The starting design is an antibody Fv that sits against a mostly helical surface of its target, an antitoxin from the TACK group of archaea. The structures and binding effects described here may be plausible, but all are computed, not measured.

Target sequence: MPTTIQVSEKTKRELLKFASELQARLGRRVSFDEAIMTLLEERRRVKVARERLRSMKGILRGKKEAVEALISELRAQEVERLERLRRSARETLD

Starting design: VH: EVQLVESGGGLVQPDGSLRLSCAVSGYISSKFAAINWIRQTPGKGLEWVASVFFTGFTFYNPSVKGRITISRDGSKNTFYLQMNSLRAEDTAVYYCAKLRVTLLSPRIDVWGQGTLVTVSS VL: DIQLTQSPSSLSASVGDRVTITCRASKSVYQNGLNDLNWYQQKPGRAPKLLIYAASNLQSGVPSRFSGSGSGTDFTLTISSLQPEDFATYYCQQINIDSSTFGQGTKVEIK

Computed backbone of the complex, before any changes:
């Protein structure tokens, strides 16, 4: 069952802006529900990534070159992910 | 596109030594990936032996520490498993396998076909 | 050190059956919001093949009848409708950048 929530006008404008950007990227209409869930999943993705990075750095403590390689690789993976999303434009964010 | 080919298996005497090779073909751009050696016996199934990262760092299963060395040939995409003081329980099919590391999950995404090592009694 | 115990060690099932295989870890593999537990399929004479990573993510090219679930210490691989080509041995794996442990395997035979 759909429900309602009250948000500020500013929050509504920001959500519409994000939903519009997502619609352009996917090439189809995007509901507020889908837009909100996409934002929440991205927030979770960022949180998990930071915690994972901290854990891997702990394993590599004292190995400065390995830590530098790990950070470089993760930056490259993020660039590749963003390029893949831009190129396909119509695929689900993941 | 990435392929791994093991070689160097065969029959060896107890207390002998053997060097396995893993030739990697195809393009790998990653700076933080590893080659794992994983062995398999009918009785014990799959067992991780050792890992070497492309940066040169290594990790070993405690059960083989001191007898086994994993390494990478300098600028080449060839990886080695040097096994010393071999025992009957080292008889297995040895796979090289590529560890993929992402922010979210480590996993083995490519396996070689395996090479058989037999330690005669 | 983490030990993985699979159940059952072997099973026989008919084409079309729902098959469930479990993997129990001696201590939790849940870290930082993720379970680093993978599933592999191995057919006789072949190298293993990745099916599921991080407990529940289906590897590209793997049929959707395969699924994974669980968290912490208890994990399940499910084949929703067994096919003849699913005759194989299945392994769970706990993995990190510095270590890896496999379960002992579960052999699935078609009746």
């Amino acid at each position: 069952m759909p429900t309602t929530i009250q948000v500020s006008e500013k929050t509504k404008r920001e959500l519409l802006k994000f939903a519009s950007e997502l619609q352009a990227r996917l090439g189809r209409r995007v509901s507020f529900d889908e837009a909100i869930m996409t934002l929440l999943e991205e927030r979770r993705r960022v949180k998990v990534a930071r915690e994972r990075l901290r854990s891997m750095k702990g394993i590599l403590r004292g190995k400065k070159e390995a830590v530098e390689a790990l950070i470089s690789e993760l930056r490259a993976q993020e660039v590749e992910r963003l390029e893949r999303l831009r190129r396909s434009a119509r695929e689900t964010l993941d | 596109e990435v392929q791994l080919v093991e070689s160097g298996g065969g029959l060896v005497q107890p207390d002998g030594s053997l060097r396995l090779s893993c030739a990697v073909s195809g393009y790998i751009s990653s700076k933080f990936a590893a080659i794992n050696w994983i062995r398999q016996t009918p009785g014990k199934g799959l067992e991780w032996v050792a890992s070497v990262f492309f940066t040169g760092f290594t990790f070993y299963n405690p059960s083989v520490k001191g007898r086994i060395t994993i390494s990478r040939d300098g600028s080449k995409n060839t990886f080695y498993l040097q096994m010393n003081s071999l025992r009957a329980e080292d008889t297995a099919v040895y796979y090289c396998a590529k560890l993929r590391v992402t922010l979210l999950s480590p996993r083995i995404d490519v396996w070689g076909q395996g090479t058989l090592v037999t330690v005669s009694s | 050190d983490i030990q993985l115990t699979q159940s059952p060690s072997s099973l026989s099932a008919s084409v079309g059956d729902r098959v469930t295989i479990t993997c129990r870890a001696s201590k939790s593999v849940y870290q930082n919001g993720l379970n680093d537990l993978n599933w592999y399929q191995q057919k006789p004479g072949r190298a293993p093949k990745l099916l599921i990573y991080a407990a529940s993510n289906l590897q590209s090219g793997v049929p959707s009848r395969f699924s994974g679930s669980g968290s912490g210490t208890d994990f399940t691989l499910t084949i929703s409708s067994l096919q003849p080509e699913d005759f194989a041995t299945y392994y769970c794996q706990q993995i990190n950048i510095d270590s890896s442990t496999f379960g002992q395997g579960t052999k699935v035979e078609i009746k």

Numbering runs sequentially along each chain, without an antibody scheme. Binder residues are always marked heavy or light, and unmarked residues belong to the target.

In CDR-H3, heavy V101 rests on target M56 and heavy L103 on A49 and L74. Target R52 takes backbone hydrogen bonds with heavy L103 and heavy L104, and forms a salt bridge with light D36. Heavy F32 lies against L60, A69, L70 and E73, while heavy F59, light I97 and light D98 gather around target I59.

In terms of binding the target, the first swap, light L34P, is predicted to make the binder superior to the start. The leucine in this CDR-L1 position touches only target V48, whereas proline also meets E51 and R52. Its ring restricts the backbone and may settle the loop against the aliphatic stems of those charged side chains. This design becomes the baseline, the best so far, on which further swaps are made.

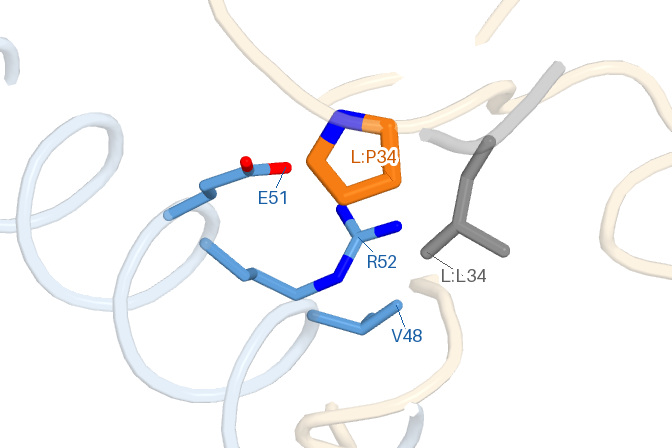
Light L34P beside target V48, E51 and R52, with the old side chain gray, the new one orange and target residues blue. These views use one predicted model apiece and draw its polar contacts as dashes; the discussion ignores those that don't recur across predictions.

Put simply, heavy P106M with light P34Y is expected to make the binder stick more tightly. In CDR-H3, heavy P106 only grazes R52, and the longer methionine lies against it. Light Y34 keeps the contacts of the proline it replaces and adds a backbone hydrogen bond to S55. Elsewhere, heavy L104 gains R45 and V48, and light N96 gains I59. Fuller packing is a likely explanation, though neither swap can be credited alone. Both enter the baseline.

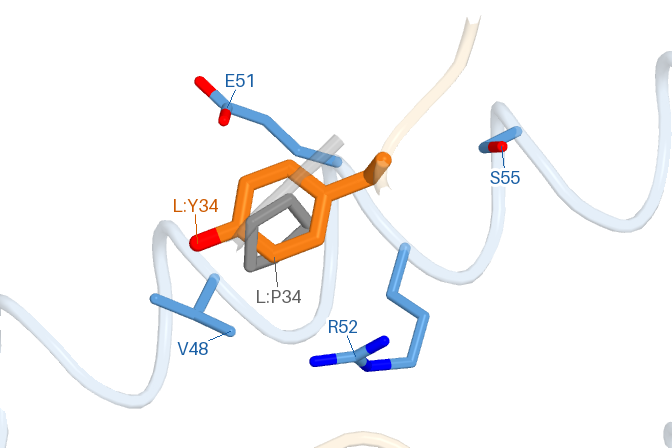
Light P34Y with target V48, E51, R52 and S55, the old binder overlaid on the new pose.

The design combining heavy K31S, heavy S105T and light Y34L comes back with predicted affinity sharply down. In CDR-H1, heavy S31 keeps the backbone hydrogen bond to E73 but lacks the lysine's bond to S72. Heavy position 105 hardly reaches R52 either way. Light L34 gives up E51 and S55, and light N96 loses S55 and I59. Light N32 picks up E51, R52 and S55, apparently without compensating. The blame cannot be divided, and no swap is kept.

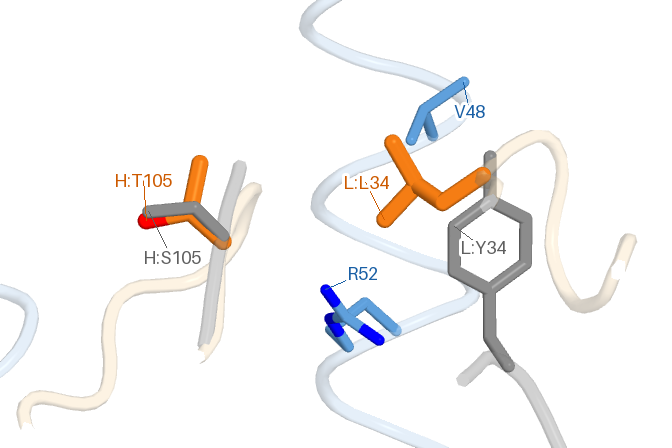
Light Y34L and heavy S105T with target V48 and R52, the old binder overlaid on the new pose.

Once light N96V is introduced, the modelled interaction weakens greatly. This CDR-L3 asparagine hydrogen-bonds to S55 and leans on I59. Valine has no polar side-chain group and finds no lasting contact. The loss spreads: heavy F59 leaves I59, heavy V101 leaves M56, and heavy L104 loses its backbone bond to R52. The amide may therefore help position both chains, and the baseline retains it.

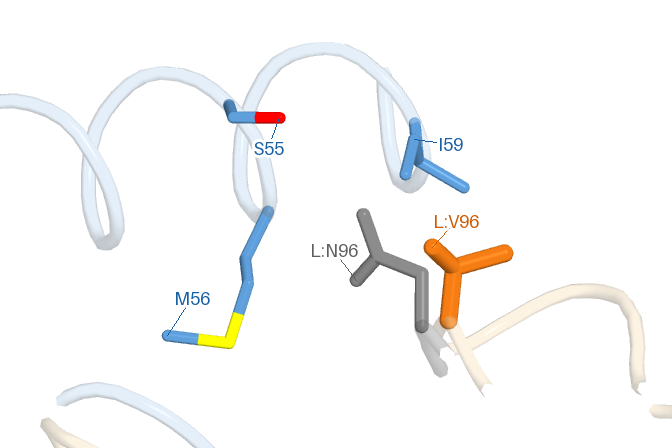
Light N96V with target S55, M56 and I59.

For the heavy F32L design, predicted affinity falls far below the baseline. The CDR-H1 phenylalanine spans L60, A69, L70 and E73, but leucine reaches only L70 and E73. Both side chains are hydrophobic, which suggests that this patch needs the breadth of the ring as well. Phenylalanine stays.

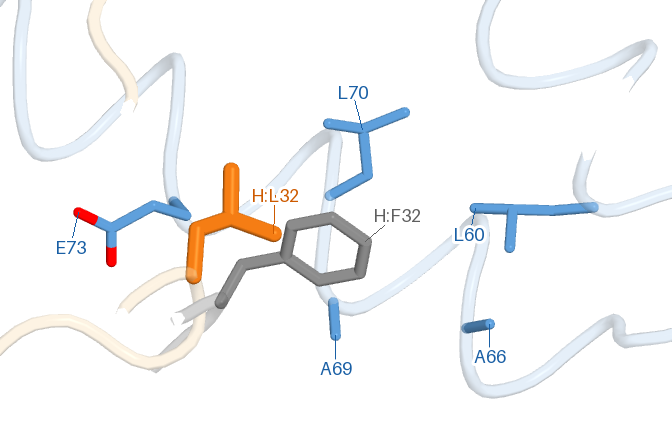
Heavy F32L with target L60, A66, A69, L70 and E73.

Computed against the baseline, light Y34V is negative for binding. Valine holds R52 but surrenders V48, E51 and the backbone bond to S55. Light N32 again steps in at E51, R52 and S55, yet heavy L104 loses its bond to R52, heavy M106 comes off that arginine, and light N96 loses its bond to S55. A short, branched side chain seems to cover this stretch of helix poorly, and the swap is dropped.

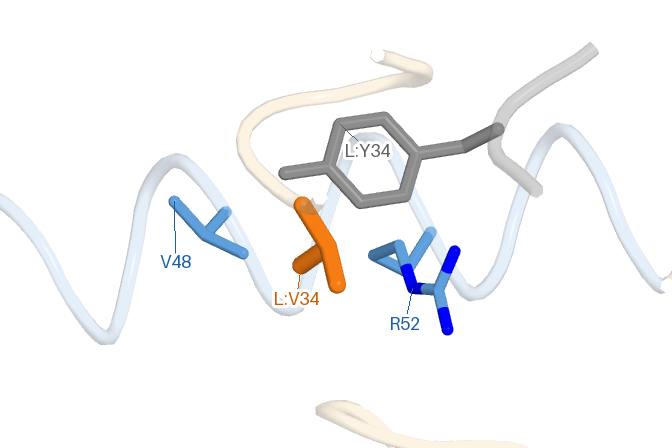
Light Y34V with target V48 and R52, the old binder overlaid on the new pose.

In terms of predicted binding, heavy F57Y, light Y34P and light I97S together make the binder superior to the baseline. The pose shifts. In CDR-H2, heavy Y57 lies on G58 and I59, where the phenylalanine lay on K63 and A66. Light P34 holds E51 and R52, without the tyrosine's V48 and S55 contacts. In CDR-L3, light S97 only brushes S55, M56 and I59, whereas the isoleucine pressed against M56, I59 and L60.

The shift reaches unchanged residues too. Heavy F53 now meets I59, heavy T55 meets K63, and heavy R100 forms a salt bridge with E73. In exchange, heavy S30 and heavy F32 release E73, and heavy V101 loses its backbone bond to Q77. The gain plausibly comes from this reseating as a whole, and all three swaps pass into the baseline.

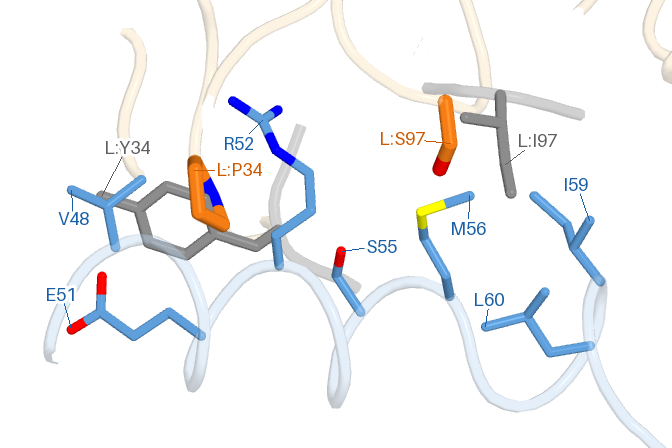
Light Y34P and light I97S with target V48, E51, R52, S55, M56, I59 and L60.

Put simply, heavy L103N with heavy M106Q is predicted to make the binder stick far less tightly. In the baseline, heavy L103 nestles among A49, L53 and L70, and heavy M106 covers R52 and M56. The new design cannot be placed reliably, so its contacts are unknown. Burying polar amides against largely nonpolar surfaces would probably cost hydration with little return. Neither swap is kept.

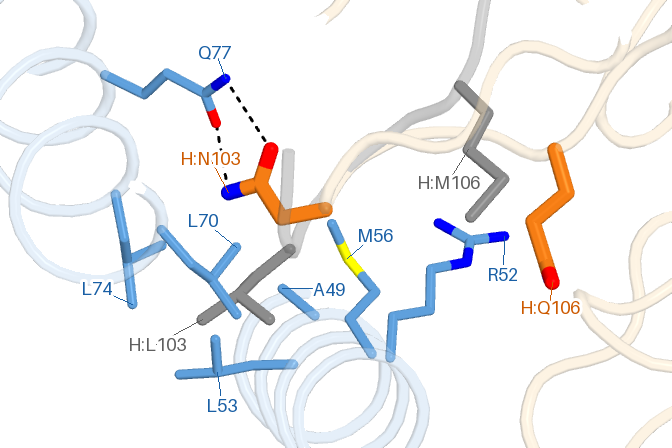
Heavy L103N and heavy M106Q with target A49, R52, L53, M56, L70, L74 and Q77.

With heavy F53D and heavy L104K, computed affinity is steeply down. Beforehand, heavy F53 rests on I59, and heavy L104 on R45, V48, A49 and L74. Afterwards, no trustworthy arrangement emerges. Each swap puts a charge where a hydrophobic side chain was packed, and the lysine might also be repelled by R45. Either or both could be responsible, and the baseline stands.

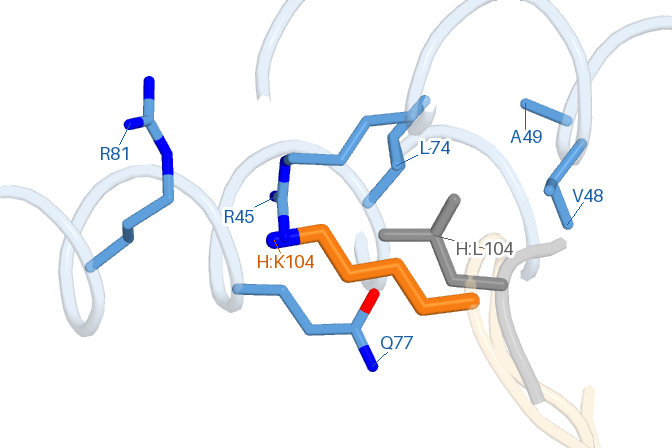
Heavy L104K overlaid on the earlier design's pose, with target R45, V48, A49, L74, Q77 and R81.

Once heavy L104F is introduced, the predicted interaction weakens. Phenylalanine keeps R45, A49, L74 and the backbone bond to R52, but misses V48, and neighbouring heavy L103 slips off L70. The larger, flatter side chain appears to fit less snugly despite being hydrophobic. Leucine is retained.

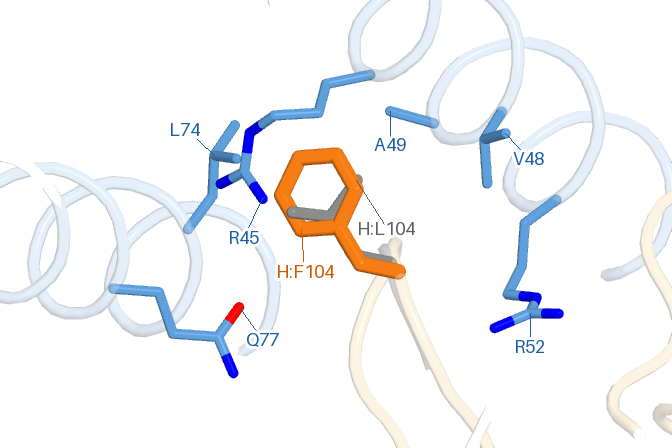
Heavy L104F with target R45, V48, A49, R52, L74 and Q77.

For the design carrying heavy R100K and light D36E, modelled affinity falls relative to the baseline. Both swaps preserve charge. Light E36 still pairs with R52, but heavy K100 loses the arginine's salt bridge to E73 and has no stable partner. Arginine's longer reach and broad charged group may matter here, although a cost from the glutamate cannot be excluded. Both swaps are discarded.

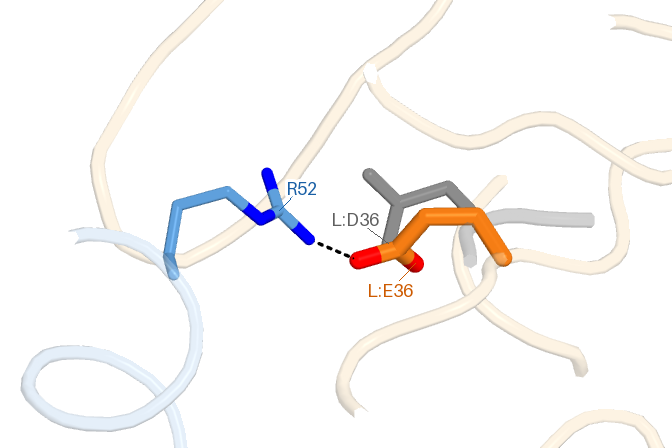
Light D36E with target R52.

Computed against the baseline, the combination of heavy Y57R, heavy F59I and light D36G is strongly negative for binding. It removes the aromatic rings that cover target G58 and I59, along with the carboxylate that pairs with R52. No dependable pose is found to show what replaces them. Losing packing and charge pairing together is a reasonable explanation, and the baseline is unchanged.

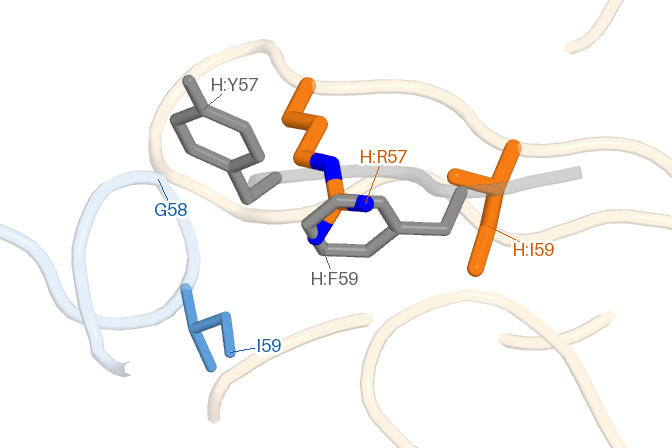
Heavy Y57R and heavy F59I with target G58 and I59.

In terms of binding the target, heavy L103V is expected to leave the binder far inferior to the baseline. Valine keeps A49, L53 and the backbone bond to R52 but trades L70 for L74, while heavy Y57 gains a hydrogen bond to the backbone of G58. The shorter side chain may underfill the site, though these modest contact changes do not fully explain so large a drop. Leucine stays.

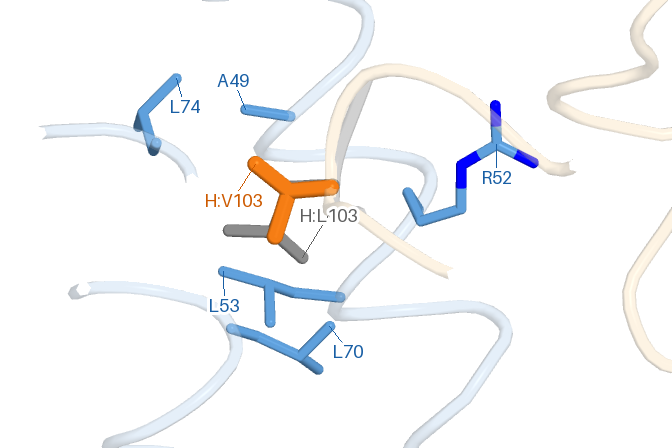
Heavy L103V with target A49, R52, L53, L70 and L74.

Put simply, heavy S30T, heavy T102D and heavy M106L are predicted to leave the binder sticking about as before. Heavy position 30 has no persistent contact in either form. Heavy T102 rests on Q77, whereas the aspartate sits near the like charge of E73. Heavy L106 keeps R52 but lacks the methionine's contact with M56. These changes look unfavorable, so the contacts do not explain the level result. The swaps are not carried forward.

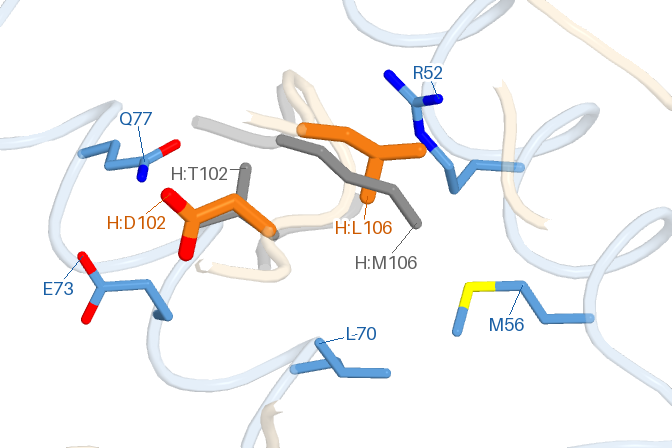
Heavy T102D and heavy M106L with target R52, M56, L70, E73 and Q77.

With light N32L, computed affinity is essentially flat. Neither asparagine nor leucine steadily engages the target from this CDR-L1 position, although light P34 gains a contact with S55. In this pose the side chain probably lies too far out to matter much. The baseline keeps asparagine.

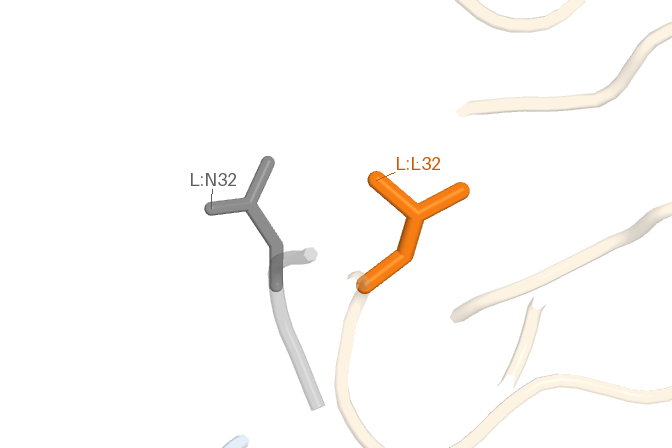
Light N32L, with no target residue near enough to be drawn.

Once heavy R100T and heavy L103I are introduced, the modelled interaction weakens severely. The baseline residues supply the salt bridge to E73 and the packing against A49, L53 and L70, and the new design has no reliable placement. Threonine cannot form a salt bridge, and isoleucine branches closer to the backbone than leucine, which may spoil the fit. Their effects cannot be separated, and neither is kept.

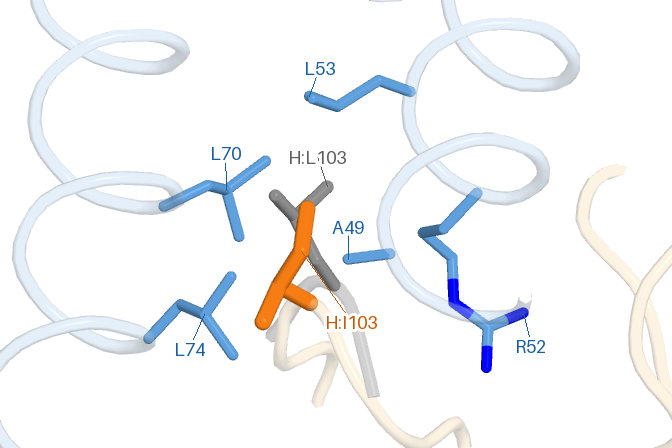
Heavy L103I with target A49, R52, L53, L70 and L74.

The best design overall is thus the one that shifts the pose, differing from the start by heavy F57Y, heavy P106M, light L34P and light I97S. It is predicted to bind far better than the starting design, with moderate confidence in the modelled interface.

Final design: VH: EVQLVESGGGLVQPDGSLRLSCAVSGYISSKFAAINWIRQTPGKGLEWVASVFFTGYTFYNPSVKGRITISRDGSKNTFYLQMNSLRAEDTAVYYCAKLRVTLLSMRIDVWGQGTLVTVSS VL: DIQLTQSPSSLSASVGDRVTITCRASKSVYQNGPNDLNWYQQKPGRAPKLLIYAASNLQSGVPSRFSGSGSGTDFTLTISSLQPEDFATYYCQQINSDSSTFGQGTKVEIK

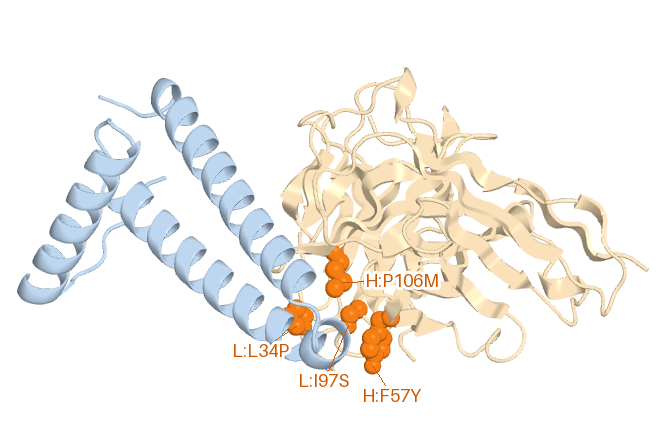
The whole final complex, with the target pale blue, the binder pale orange and side chains that differ from the start as orange spheres.

Against this target, the predictions favor a closely fitted hydrophobic CDR-H3. Heavy L103 sits against A49, L53 and L70, and heavy L104 against R45, V48, A49 and L74. Shape counts, since valine at heavy 103 and phenylalanine at heavy 104 each lower predicted binding on their own. Single swaps in the earlier pose also favor an aromatic ring at heavy 32 and a hydrogen-bonding amide at light 96, and at light 34 they favor proline over leucine and tyrosine over valine.

With less certainty, because the evidence comes from combined swaps, the predictions favor arginine at heavy 100 facing E73, aspartate at light 36 facing R52, methionine or leucine at heavy 106 along that same target arginine, and aromatics at heavy 53, 57 and 59 around target I59. Heavy 30 and light 32 appear tolerant. The changes to avoid are those that put polar or charged groups into the hydrophobic contacts, reshape the central leucines, or remove the partners of target R52 and E73.